Student: The target is a Helicobacter resolvase/invertase-type recombinase catalytic domain-containing protein: MHYYIYPAGRTGRTLGKMLDYCEMNATYSFIDDSKKGITLKEQASRIKSQLEKNEAEIVIALTQGIAITQSRMAKLIKNLKTLEINRYFGNEFIQKIILRVCQKAQIEVQRLSSRGGGIY

The starting binder is a nanobody, numbered sequentially along its chain: EVQLVESGGGLVQPGGSLRLSCAASGRSFSFMDMAWYRQAPGKGRELVAGINVLDDTDYADSVKGRFTISRDNAKNTLYLQMNSLRPEDTAVYYCVAIFSLGGYGVSTDPSSYLYWGQGTLVTVSS

Folding the sequences together gives this model.
């Protein structure tokens, strides 16, 4: 499975690191509208084709627990809808990957930092 | 289950250099936010430098340009290179850590870090 991580912020880059650690058959790349060459618009045709074939998924990866997260989420969802992309994962997927990393690494979840990654 | 052991402290003249090391035990070193704190006699603990799981760094204003934090994930070791040392850098230096699987920046609040080493003394005196 290929994961398109949107955007390439701190949460997204950490998710990529977690996928490399715990998901041996996963690949990932980024969507970031602030970075030429990896914007949603530039990749839309490829992403749509891979979604249709079940070869990829999109993960919206935003820092949780901050005031602007809801407005940022809505903007990214709107960008996707404008390009007729209606399939994506959110925070629940990231939480699942966090638990897999904790299980593999033998980290007690209650000992995680609450800053951005401590959504438990 | 995580143990942090500092080394490399000692006596040095003003203008000198030291390199502190912090050996971490346990698994998943690469998923730790880490920092160096220091405590001078009769003073509170203060952040010296921090590094997060994505290698973003931050420094206390008093050490910017003189100190460099780094780590080697293959060796489970955190470093602090201290150059142009001053008498006011005299303190016990603590290595600190917490597991982090996301987040932003470097915390300046010592209560954010779960694991603390025993410290290593740095004395800067002529």
């Amino acid at each position: 499975m290929h994961y398109y991580i949107y955007p390439a912020g701190r949460t997204g880059r950490t998710l990529g690191k977690m996928l490399d650690y715990c998901e041996m058959n996963a690949t990932y790349s980024f969507i970031d509208d602030s970075k030429k060459g990896i914007t949603l618009k530039e990749q839309a045709s490829r992403i749509k084709s891979q979604l249709e074939k079940n070869e990829a998924e999109i993960v919206i990866a935003l820092t949780q627990g901050i005031a602007i997260t809801q407005s940022r989420m809505a903007k990214l969802i709107k960008n996707l809808k404008t390009l007729e992309i209606n399939r994506y994962f959110g925070n629940e997927f990231i939480q699942k990957i966090i638990l897999r990393v904790c299980q593999k690494a033998q980290i007690e979840v209650q000992r995680l930092s609450s800053r951005g990654g401590g959504i438990y | 289950e995580v143990q942090l052991v500092e080394s490399g402290g000692g006596l040095v003249q003003p203008g000198g250099s030291l390199r502190l090391s912090c050996a971490a035990s346990g698994r998943s070193f690469s998923f730790m936010d880490m920092a160096w704190y220091r405590q001078a006699p009769g003073k509170g603990r203060e952040l010296v430098a921090g590094i997060n799981v994505l290698d973003d760094t931050d420094y206390a204003d008093s050490v910017k340009g003189r100190f460099t934090i780094s780590r080697d994930n293959a060796k489970n070791t955190l470093y602090l290179q201290m150059n142009s040392l001053r008498p006011e850098d005299t303190a016990v230096y603590y290595c600190v850590a917490i597991f982090s699987l996301g987040g932003y920046g470097v915390s300046t609040d010592p209560s954010s870090y779960l694991y603390w080493g025993q410290g290593t003394l740095v004395t800067v005196s002529s």

Tutor: All structures and binding changes here are computed predictions, not measurements.

Student: The binder's Phe31 rests against target Lys17, Met18, Tyr21 and Val101. Should a variant with asparagine in place of Phe31 bind worse than our template, the starting design?

Tutor: Yes, it is predicted to bind worse, with no reliable pose. Small, polar asparagine probably cannot cover that largely nonpolar patch.

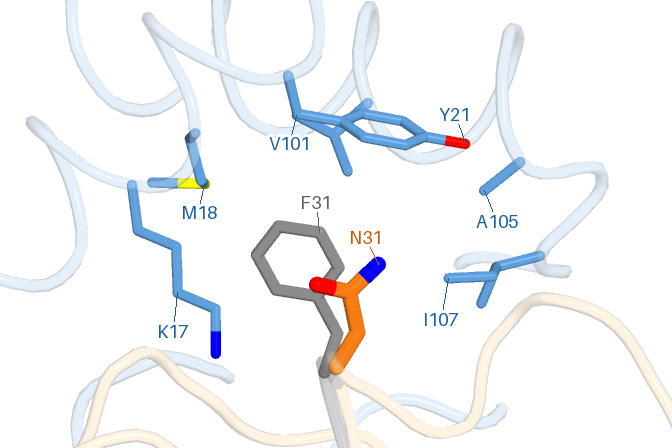
Asparagine (orange) in place of Phe31 (gray) is overlaid on the template's pose, with target Lys17, Met18, Tyr21 and Val101 in blue. Only one of the repeated predictions is pictured each time, with dashes for its possible hydrogen bonds; the discussion ignores those that don't recur across predictions.

Student: The binder's Val53 backbone hydrogen-bonds to target Lys17, Phe99 contacts target Ile107 and Ser113, and Gly102 grazes target Thr14 and Arg115. Is binding gained or reduced with phenylalanine in place of Val53, methionine in place of Phe99 and asparagine in place of Gly102?

Tutor: Predicted binding is reduced. The pose is uncertain, so contacts cannot tell us which substitution is responsible.

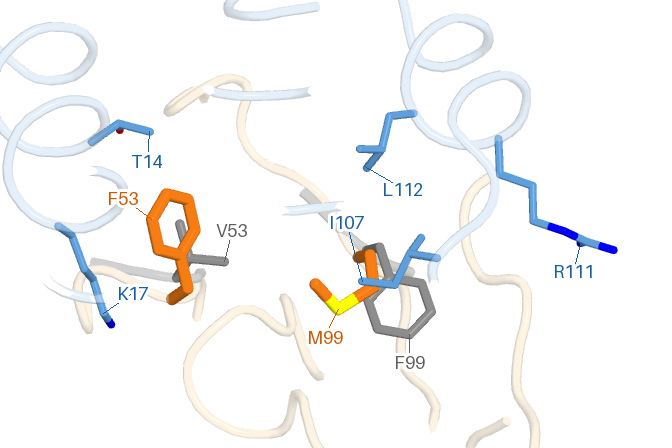
Methionine in place of Phe99 and phenylalanine in place of Val53 appear with target Lys17 and Ile107.

Student: The binder's Ile98, in CDR3, lies against target Leu112 and Ser113. What does arginine in place of Ile98 do to binding strength?

Tutor: Computed binding strength decreases, and no clear pose emerges. A long, charged side chain may suit the target's leucine poorly.

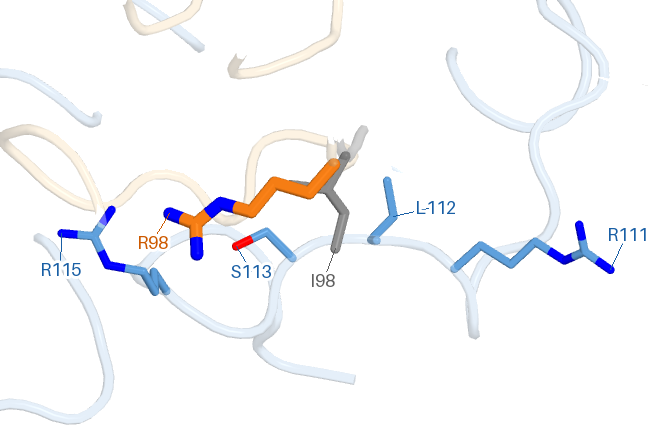
Arginine in place of Ile98 is overlaid on the template's pose beside target Arg111, Leu112 and Ser113.

Student: Also in CDR3, Phe99 contacts target Ile107 and Ser113, Gly103 brushes target Arg10, Arg115 and Gly116, and Tyr104 meets target Thr63, Ile66 and Arg115. Are histidine in place of Phe99, leucine in place of Gly103 and alanine in place of Tyr104 tolerated?

Tutor: Yes, predicted affinity is about unchanged, so the template stays. His99 keeps the old contacts, Leu103 reaches target Thr11, Gly116 and Gly117, and Ala104 pairs backbones with target Arg115. The new packing may offset losing the tyrosine ring.

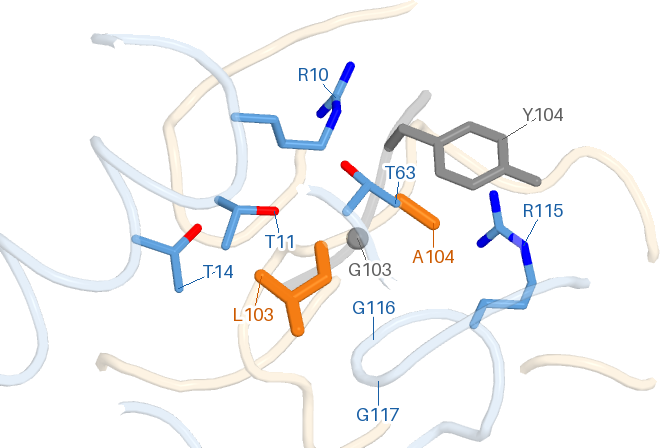
Leucine in place of Gly103 and alanine in place of Tyr104 appear with target Thr11, Arg115 and Gly116.

Student: Binder Phe31 covers the target's Met18 patch, Val53 bonds to target Lys17, and binder Ile98 meets target Leu112. Do leucine in place of Phe31, phenylalanine in place of Val53 and glycine in place of Ile98 reduce affinity?

Tutor: Yes, modelled affinity decreases, without a dependable pose. Shrinking two nonpolar side chains plausibly costs packing, though the effects are not separated.

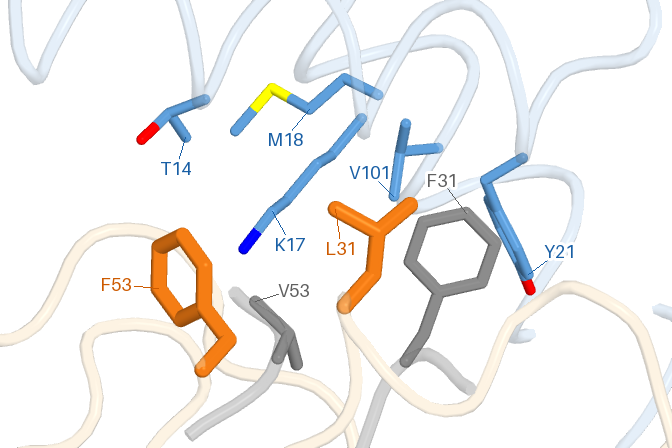
Leucine in place of Phe31 and phenylalanine in place of Val53 appear with target Lys17, Met18 and Tyr21.

Student: Binder Gly102 only skims target Thr14 and Arg115. Should asparagine in place of Gly102, alone, bind worse than the template?

Tutor: Yes, weaker binding is expected, and the pose is unresolved. The loop may need glycine's small size or backbone freedom here.

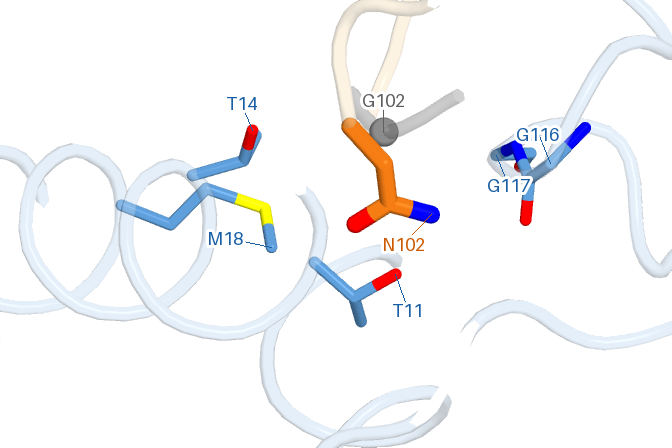
Asparagine in place of Gly102 is overlaid on the template's pose beside target Thr11, Thr14 and Gly116.

Student: Asn52, in CDR2, hardly reaches target Arg10. Is binding gained or reduced with aspartate in place of Asn52?

Tutor: A large gain is predicted, and this becomes the template. Asp52 forms a salt bridge with target Arg10, while binder Asp56 adds one with target Arg13. Aspartate resembles asparagine in shape, so its negative charge beside these arginines is the likely cause.

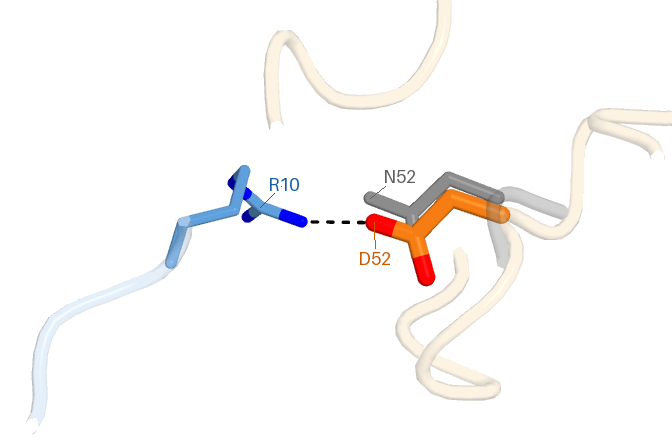
Aspartate in place of Asn52 appears with target Arg10.

Student: Binder Ser100 now hydrogen-bonds to target Ser113, Tyr104 lies against target Thr63, Ser114 and Arg115, and Val106 has no lasting contact. How do aspartate in place of Ser100, glutamate in place of Tyr104 and isoleucine in place of Val106 affect binding strength?

Tutor: Predicted strength increases, and all three carry forward. Asp100 rests on target Ser113, Glu104 hydrogen-bonds to that serine and the target's Arg115 backbone, and Ile106 stays unengaged. Acidic groups may suit this polar, basic loop, but no substitution earns individual credit.

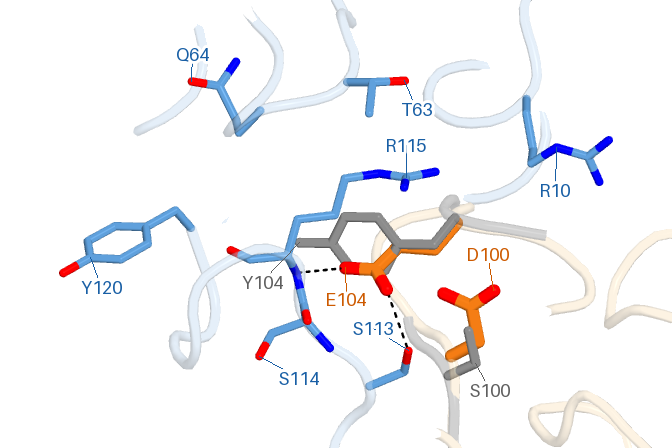
Glutamate in place of Tyr104 and aspartate in place of Ser100 appear with target Ser113, Ser114 and Arg115.

Student: Alongside those Glu104 bonds, binder Gly102's backbone bonds to target Thr11, and Phe31 still covers its patch. Are leucine in place of Phe31, serine in place of Gly102 and tyrosine in place of Glu104 tolerated?

Tutor: No, computed affinity drops. Leu31 retains only target Tyr21, Ser102 and Tyr104 lack their predecessors' hydrogen bonds, and binder Ser30 and Val53 lose theirs to target Lys17. Any of these losses could contribute.

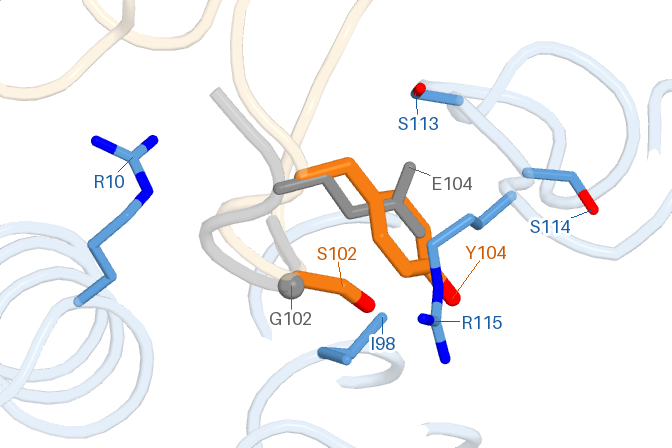
Tyrosine in place of Glu104 and serine in place of Gly102 appear with target Ile98, Ser113 and Arg115.

Student: Binder Ser28 grazes target Tyr21, Ala105 and Ile107, Asp33 has no stable contact, and Gly105 brushes target Arg10. Do glycine in place of Ser28, methionine in place of Asp33 and glutamate in place of Gly105 reduce affinity?

Tutor: No, predicted affinity increases, making this the template. Binder Glu105 settles against target Arg10, which also gains a hydrogen bond from the binder's Gly103 backbone. Gly28 makes scant contact and Met33 none that persists, but binder Arg27 now leans on target Ala105 and Gln106. Charge attraction or a freer CDR1 might explain the gain.

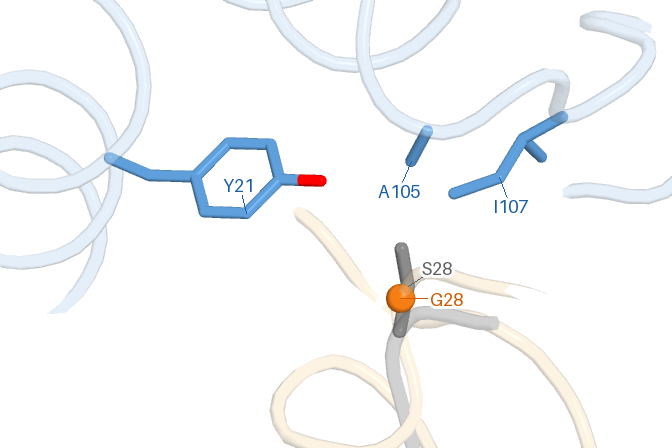
Glycine in place of Ser28 appears with target Tyr21, Ala105 and Ile107.

Student: Binder Phe31 still touches target Lys17, Met18, Tyr21 and Val101. Should tyrosine in place of Phe31 bind worse than this template?

Tutor: Yes, far worse in the prediction. Tyr31 loses target Met18, binder Ile98 loses target Leu112, and Glu104 loses its bonds to the target's Arg115 and Gly116 backbone. The patch may have neither room nor a polar partner for the hydroxyl.

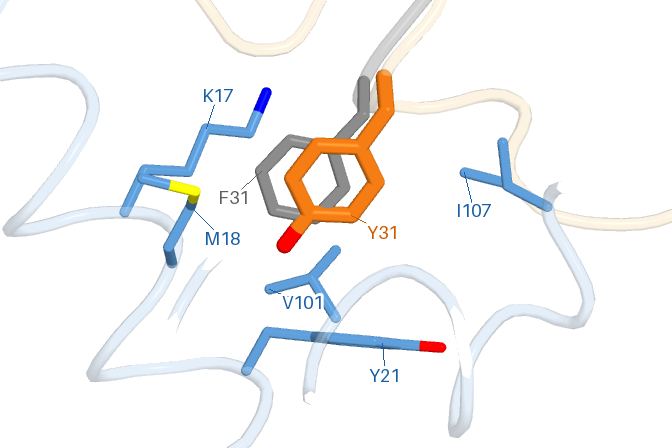
Tyrosine in place of Phe31 appears with target Lys17, Met18, Tyr21 and Val101.

Student: Besides Phe31 on that patch, binder Gly28 skims target Ala105, and Leu54 rests on target Arg10 and Arg13. Is binding gained or reduced with phenylalanine in place of Gly28, isoleucine in place of Phe31 and tyrosine in place of Leu54?

Tutor: Modelled binding is greatly reduced, with no trustworthy pose to explain it. Losing the ring at 31 and adding bulk elsewhere are both possible causes.

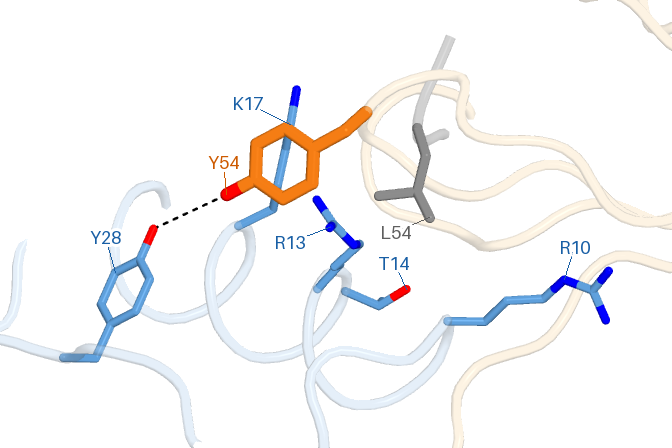
Tyrosine in place of Leu54 appears with target Arg10, Arg13 and Lys17.

Student: What does leucine in place of Phe31 do alone, where the binder's ring spans target Lys17, Met18, Tyr21 and Val101?

Tutor: Expected binding strength decreases. Leu31 misses target Val101, and the binder's Ser30 and Val53 backbones release target Lys17. Being nonpolar seems insufficient without phenylalanine's reach and flat shape.

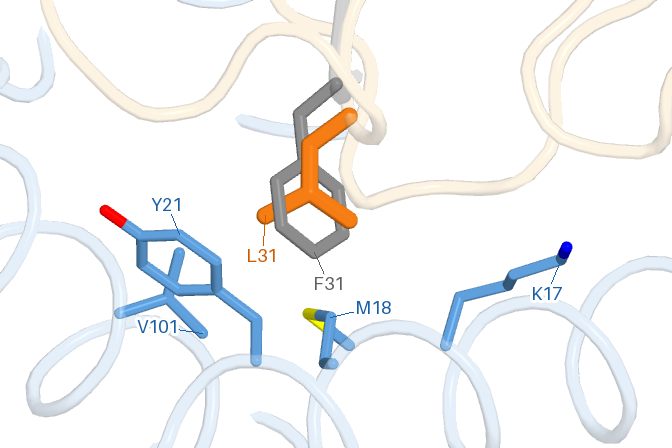
Leucine in place of Phe31 appears with target Lys17, Met18, Tyr21 and Val101.

Student: Binder Leu54 contacts target Arg10 and Arg13, Gly102 grazes target Thr11, Thr14, Gly116 and Gly117, and Gly103's backbone bonds to target Arg10. Are valine in place of Leu54, methionine in place of Gly102 and threonine in place of Gly103 tolerated?

Tutor: No, predicted affinity falls. Val54 meets target Arg13 and Thr14, Met102 reaches target Thr11, Asn91, Ile94 and Ile98, and Thr103's backbone bonds to target Thr11. However, the pose shifts, and the binder's own Ile98 leaves target Leu112 and Ser113. Accommodating larger residues at the glycines may displace more useful contacts.

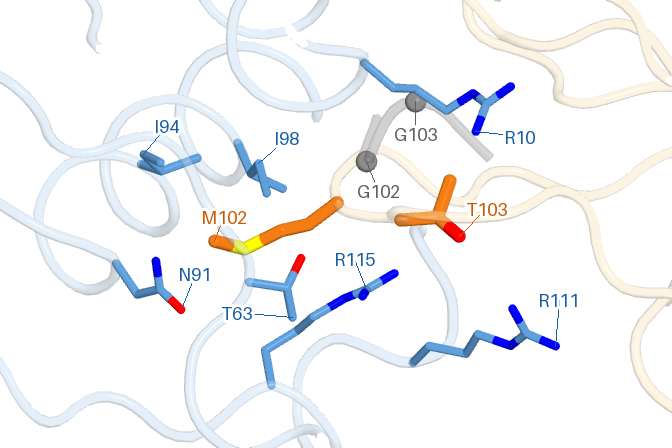
Methionine in place of Gly102 and threonine in place of Gly103 appear with target Arg10, Asn91, Ile94 and Ile98.

Student: Binder Arg27 touches target Ala105 and Gln106, Leu101 nestles among target Met18, Ile98, Val101 and Leu112, and Glu104 bonds to target Arg10, Arg115 and Gly116. Do aspartate in place of Arg27, arginine in place of Leu101 and tryptophan in place of Glu104 reduce affinity?

Tutor: Yes, computed affinity decreases sharply. Asp27 keeps only target Ala105, and Trp104 loses the hydrogen bonds to the target's backbone. Arg101 retains target Leu112 but trades the other nonpolar partners for target Gly118 and Tyr120. Vacating that cluster is a plausible cost, though it is not isolated.

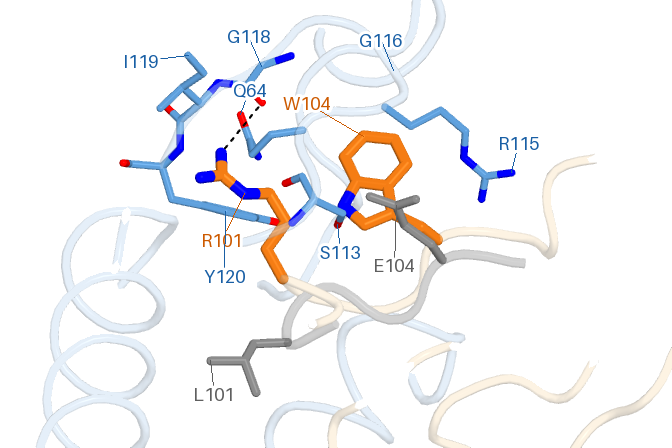
Tryptophan in place of Glu104 and arginine in place of Leu101 appear with target Arg115, Gly116, Gly118 and Tyr120.

Student: Which design is best overall?

Tutor: The template carrying Gly28, Met33, Asp52, Asp100, Glu104, Glu105 and Ile106, predicted to bind far better than the start: EVQLVESGGGLVQPGGSLRLSCAASGRGFSFMMMAWYRQAPGKGRELVAGIDVLDDTDYADSVKGRFTISRDNAKNTLYLQMNSLRPEDTAVYYCVAIFDLGGEEISTDPSSYLYWGQGTLVTVSS

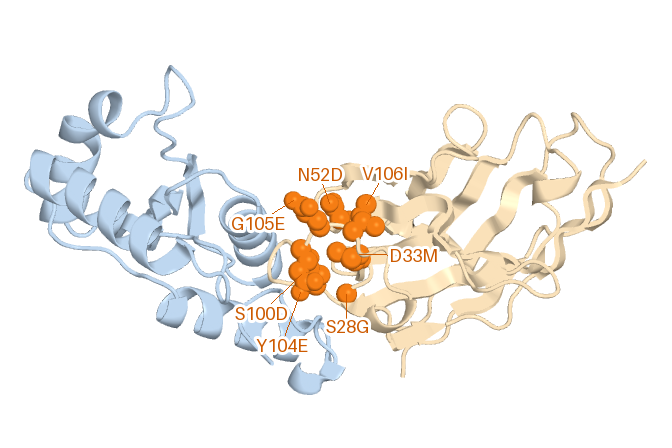
The final complex shows the target in pale blue and the binder in pale orange, with side chains that differ from the start as orange spheres.

Student: What does this target want from a binder?

Tutor: The predictions favor a nonpolar core with acidic residues around it. Binder Phe31 and Leu101 share the helical surface at target Met18 and Val101, while binder Ile98 and Phe99 lie against target Leu112, Ser113 and Ile107. The clearest single gain is binder Asp52, which joins Asp56 at target Arg10. Binder Asp100, Glu104 and Glu105 appear to suit that arginine and the target's Ser113 to Gly116 loop, although their support comes from combined substitutions.

The predictions argue against replacing binder Phe31, even with tyrosine, enlarging Gly102, or putting arginine at binder position 98 and probably 101. They favor keeping that packing intact, along with the backbone hydrogen bonds to target Lys17.